The binder covers a stretch of β-strands and neighboring loops on a DUF1902 domain-containing protein from Rhizobiaceae, where hydrophobic side chains lie among polar and charged ones.

Target sequence: MAIYKKVSHRHIRKETDLVVTLIEGLGGPCAFLTDPAQGRDTIPIPVEEALAGAEQVIAGAPAPRELVVVDEEDLWDERWGTLTPDPERTIR

Starting nanobody: QVQLVESGGGLVQPGGSLRLSCAASGRGFLGYIMNWVRQPPGKGLEWVSGITPYGVTTTYADSVEGRFTIIRDNDKKMVYLQMTSLKTEDTAVYYCARTLTIGEDFDYEGQGTQVTVSS

The two are predicted to dock like this:
């Protein structure tokens, strides 16, 4: 199963992170994929699609990038993988 | 869940400036697109501006682009609309609204704040 790193919005690294942010949509949880370094966001899309899109960007990147997940509403579902808090980046 | 309270409206002369505030409480602010919408007297709602969850993208209606700036502060759960070069056509009740995701529906929960631009 895939393992993803949970961070708080306060600890996003704008130079290197690809950020998947979970929100409650009309039909259930969905996500934004944000690339702060490129100044780009998606529209809300299915969570699996956002995760796969981030992995594709990382795989094609000329320098290392990191996929991180922001989940302020505790919407994560284990069907997507394991979400593990980063102890240095989830301090509230 | 989210409750939105708008403030900062008032009476201002054409060419003037005003800053609107939107205070969010409860759940469902962080991670959402936030918007300003307005209702001119006797007219329907019109979208004014939007800002993505981390402020990476801001968007504006053609009628306000270059004059209005949307800002958010996620730590304080605040959204602002900085308005400059105000025109009489900007007279409206202004609402802060959350995008409800796919389909671009808006969630209007506050009472709004009145902006009146008059000589």

All effects on binding described here, like the structures themselves, are computed predictions rather than laboratory measurements. Numbering is sequential along each chain, without an antibody scheme. Each variant is built on and compared with the baseline, the best design so far.

What does T52K do in the binder's CDR2 loop? Predicted affinity falls. T52 hydrogen-bonds to target D41, and although lysine could pair with that carboxylate, the variant has no reliable pose. Lysine may be too long for so close a partner.

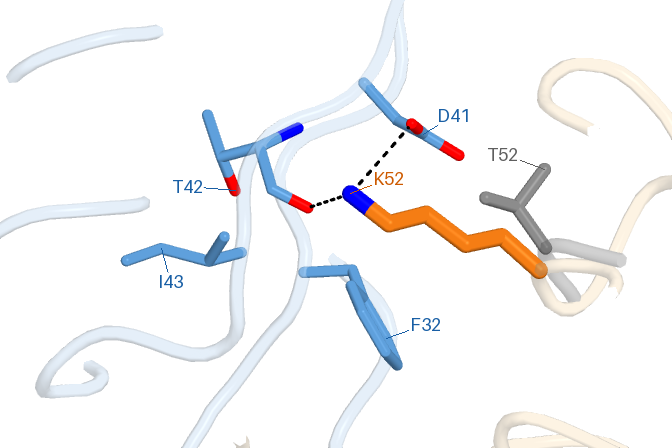
T52K beside target F32 and D41, with the old side chain gray, the new one orange and target residues blue. Dashes in these pictures mark polar contacts in a single prediction; a bond that most other predictions lack is treated as absent in the text.

How does G28A+L30F+Y32T+D105T, mostly in CDR1, fare? Predicted affinity decreases, and the binder's placement becomes uncertain. In the baseline, L30 rests on target H9 and E72, while Y32 covers target I23 and hydrogen-bonds to target E73 and the E24 backbone. Threonine probably lacks that reach, though no substitution is tested alone.

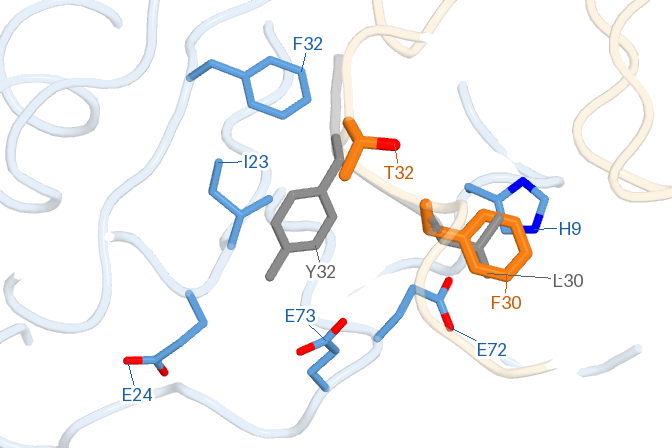
L30F and Y32T near target H9, I23, E24, E72 and E73.

What follows from T52H+V56N+T57Y+T101N? There is a fall in predicted affinity, with no dependable pose. Baseline V56 lies against target G39, R40 and D41, and T101 against target P44. Polar asparagines may serve these packing roles poorly, but the other changes could also matter.

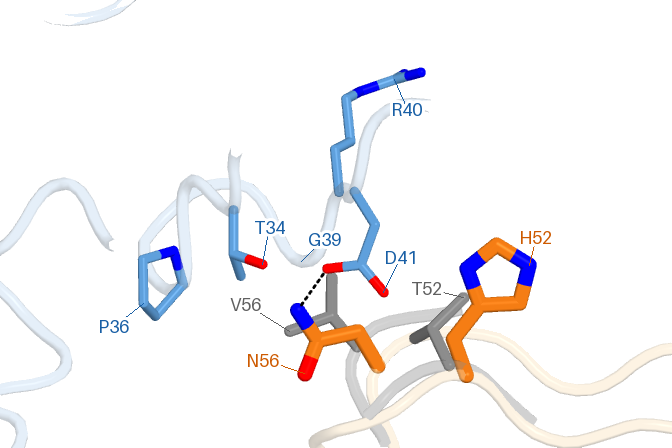
V56N and T52H near target G39, R40 and D41.

What happens with two serines, L30S+T52S? Predicted affinity decreases. Serine removes most of the carbon that L30 sets against target H9 and E72, and drops the methyl of T52 beside target D41. Less packing is a plausible cause, though the new contacts cannot be established.

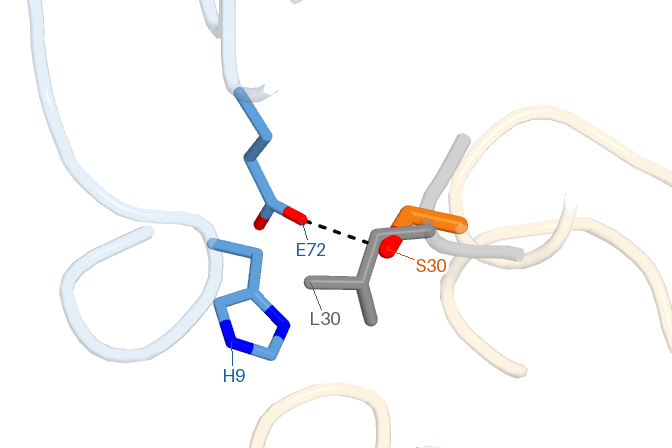
L30S beside target H9 and E72.

How does G28E+G31A+I33V+Y54A compare? Predicted affinity falls, leaving no clear binding pose. Binder Y54 normally nestles among target I12, V19, T21 and T34 and hydrogen-bonds to T21. Losing its ring is a likely cost, and the new glutamate might also repel target E73.

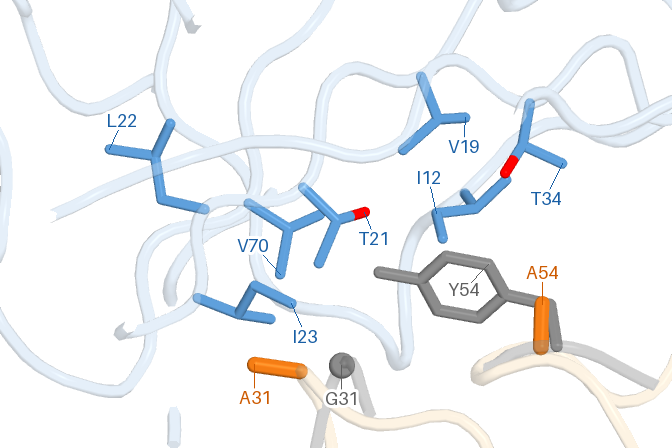
Y54A and G31A, overlaid on the baseline pose, near target I12, V19, T21 and T34.

What is the effect of G103H in CDR3? Predicted affinity is essentially unchanged. Neither glycine nor histidine makes a lasting target contact here, which may explain the indifference. The starting design remains the baseline.

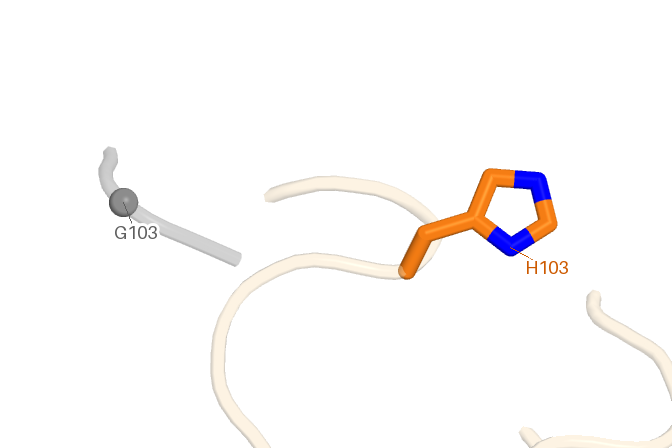
G103H, with the old binder overlaid on the new pose and no target residue near enough to draw.

What comes of R27M+G28R+G31M+T101M? The result is a decrease in predicted affinity and an unsettled pose. Baseline R27 hydrogen-bonds to the backbone of target E73, a role methionine's side chain is unlikely to fill. Replacing two glycines with long residues may also crowd CDR1.

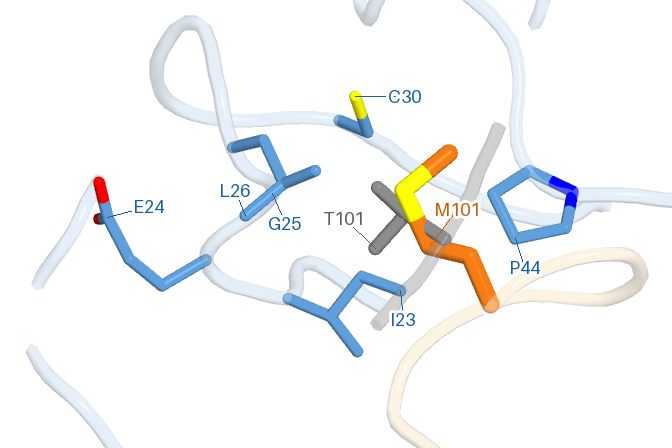
T101M near target I23, G25, C30 and P44.

And R27K+G28L+I33L+L100I? Predicted affinity falls. In the baseline, R27 and G28 engage target E73, I33 leans on target F32, and L100 grazes target G25 and L26. G28L is the least conservative change, but without a trustworthy pose the cause remains open.

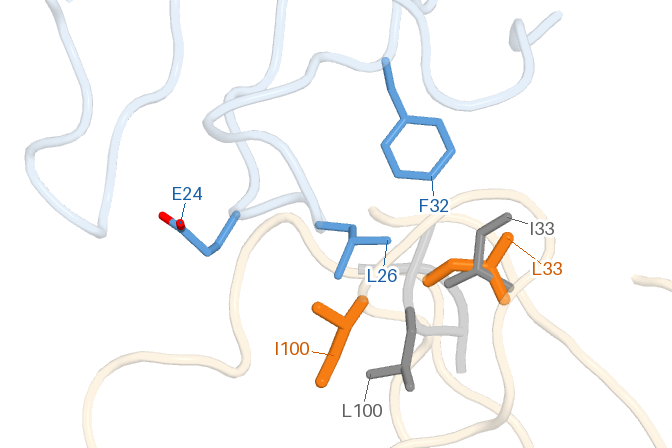
L100I and I33L near target E24, L26 and F32.

How does CDR2 respond to T52N+V56Y? Predicted affinity holds about level, so the baseline stays. N52 preserves the hydrogen bond to target D41. Y56 still meets target G39 and D41, exchanging R40 for T34 and P36. The pair appears to offer comparable interactions with different side chains.

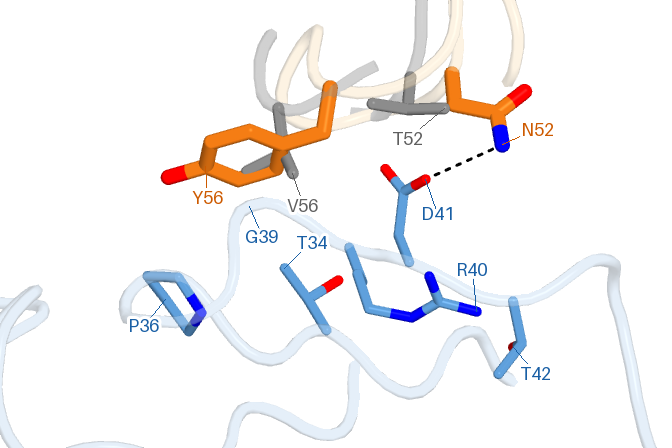
V56Y and T52N near target T34, P36, G39, R40 and D41.

What about two valines, G31V+Y54V? Predicted affinity decreases, and no convincing pose emerges. Valine can reproduce neither the span of Y54 nor its side-chain hydrogen bonding. It may also be too bulky at binder position 31, where glycine skims target T21, I23 and F32.

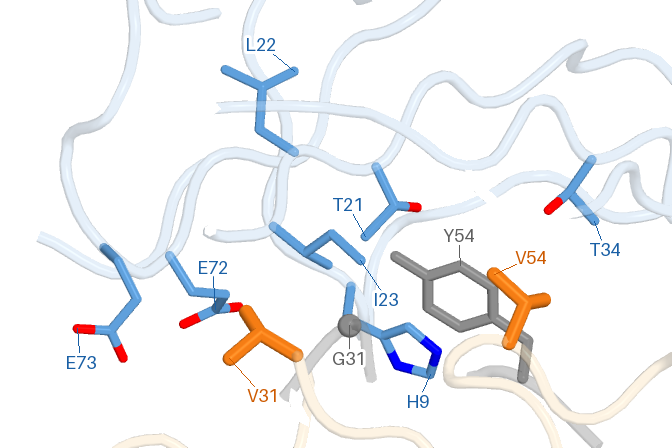
Y54V and G31V near target T21, I23 and T34.

What does L30V do by itself? Predicted affinity rises sharply, and this variant becomes the baseline. Valine touches the same target residues as leucine, H9 and E72. Elsewhere, binder L100 settles against target G25, while the G28 backbone loses its hydrogen bond to target E73. The shorter, β-branched side chain may seat the loops better, although the contacts hardly explain so large a gain.

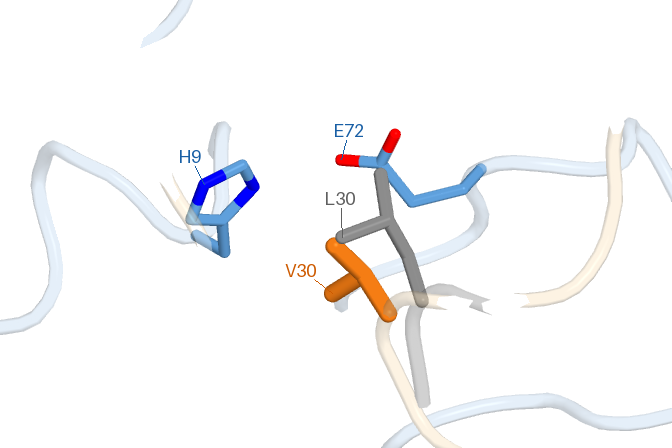
L30V beside target H9 and E72.

With V30 in place, how does R27H+Y54F+T57K+L100A fare? Predicted affinity falls steeply, and the pose becomes unreliable. Phenylalanine lacks the hydroxyl that Y54 can offer target T21, and alanine shortens the side chain lying on target G25 and L26. Hydrogen bonds from R27 to the target E73 backbone and from T57 to target D41 are also at risk, so several losses may add up.

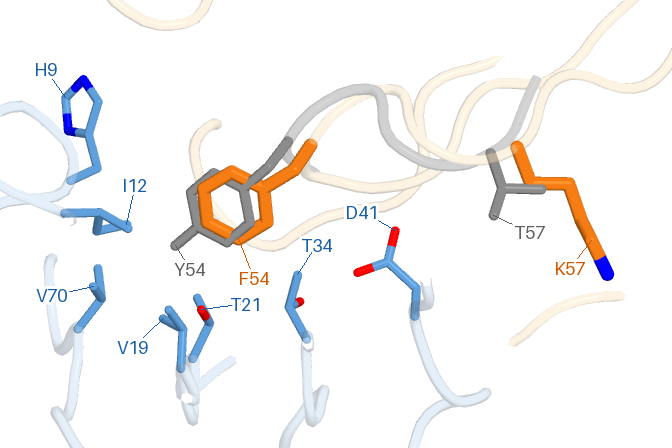
Y54F and T57K near target I12, V19, T21, T34 and D41.

What results from I33V+L100I+T101P+I102G, largely in CDR3? Predicted affinity increases, and all four substitutions carry forward. T101 has no stable contact in the baseline, whereas P101 fits against target I23, G25, C30 and P44 and forms a backbone-to-backbone hydrogen bond with target L26. V33 and I100 keep their predecessors' partners, G102 brushes target L26, and R27 gains a salt bridge to target D74. Proline's rigid, nonpolar ring may shape the loop to this patch, though its contribution is not isolated.

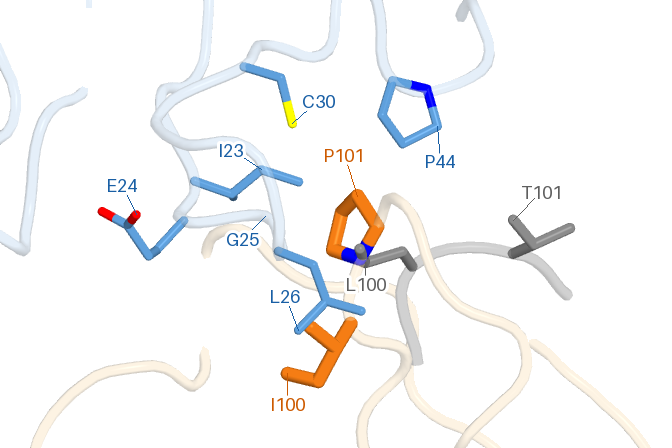
L100I and T101P near target I23, G25, L26, C30 and P44.

Where does G28N+Y54W lead? It brings a large decrease in predicted affinity. N28 presses on target E73, which glycine only grazed. W54 keeps the hydrogen bond to target T21 but no longer packs there, reaching target H9 and V70 instead. These contacts do not explain the loss; strain from the larger ring or from replacing glycine is possible.

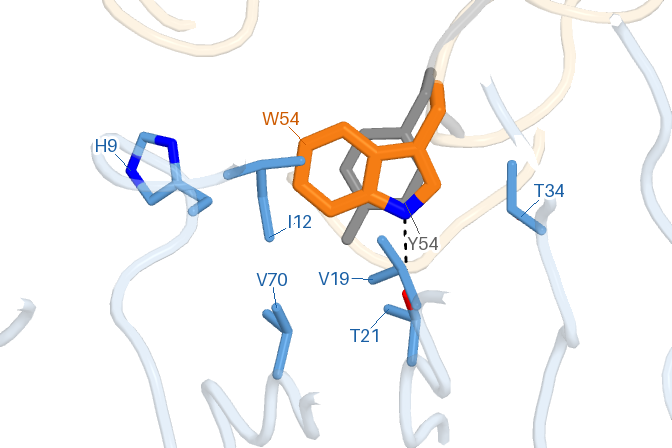
Y54W among target H9, I12, V19, T21, T34 and V70.

What happens with M34I+G103H? Predicted affinity rises, and both substitutions join the baseline. H103 now lies against target L26, which glycine scarcely reached, while binder position 34 has no persistent target contact before or after. Since G103H was neutral earlier, the remodeled CDR3 may have brought it within reach, though an indirect effect of I34 cannot be excluded.

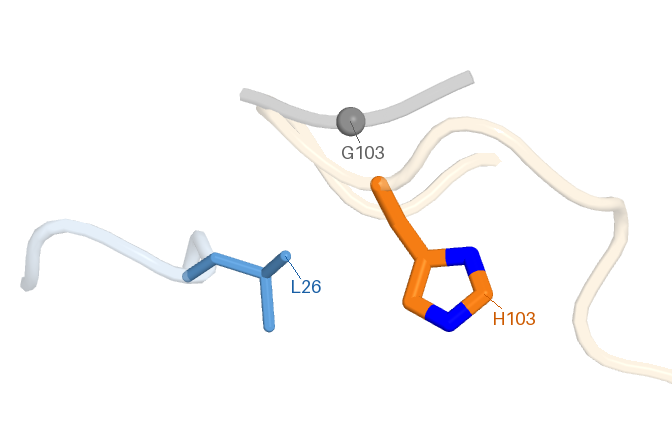
G103H beside target L26.

How does T57Y compare? Predicted affinity barely moves, and the substitution is not kept. Tyrosine replaces threonine's hydrogen bond to target D41 with packing, and binder T52 loses its hold on D41. Meanwhile R27 gains packing against target E72, and the G28 and V30 backbones hydrogen-bond to it. The gains and losses may cancel.

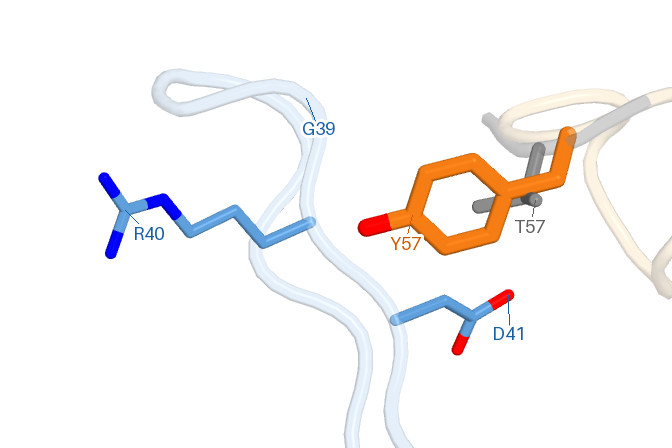
T57Y near target G39, R40 and D41.

The best design carries L30V+I33V+M34I+L100I+T101P+I102G+G103H, a large increase in predicted affinity over the start.

Its sequence: QVQLVESGGGLVQPGGSLRLSCAASGRGFVGYVINWVRQPPGKGLEWVSGITPYGVTTTYADSVEGRFTIIRDNDKKMVYLQMTSLKTEDTAVYYCARTIPGHEDFDYEGQGTQVTVSS

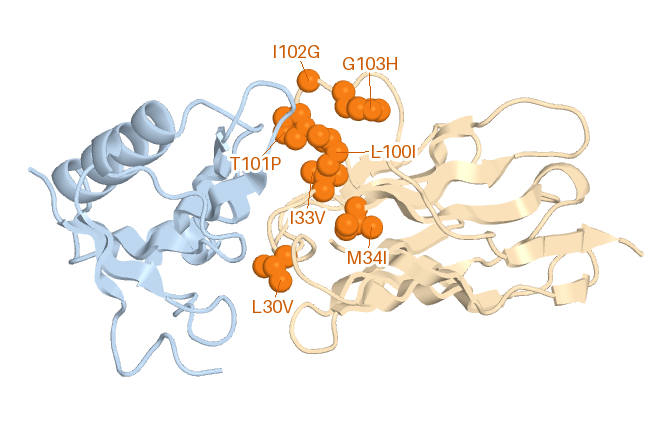
The final complex, with the target pale blue, the binder pale orange and side chains that differ from the start as orange spheres.

For this target, the predictions favor two binder tyrosines that combine packing with hydrogen bonding: Y54 against target I12, V19, T21 and T34, and Y32 at target I23, E24 and E73. Around them they favor compact nonpolar residues, with V30 on target H9 and E72, V33 and P53 on target F32, and V56 along target G39 to D41. In CDR3, the favored combination sets I100, P101 and H103 over target G25 and L26, with the proline extending to target I23, C30 and P44.

Polar contacts complete the modeled interface. Binder T52 and T57 hydrogen-bond to target D41, while binder R27 and D75 form salt bridges with target D74 and R10, respectively. The predictions disfavor lysine at position 52. They also disfavor every variant that replaces binder R27, G28, G31, Y32 or Y54, although those substitutions always come with others, so their individual costs remain uncertain.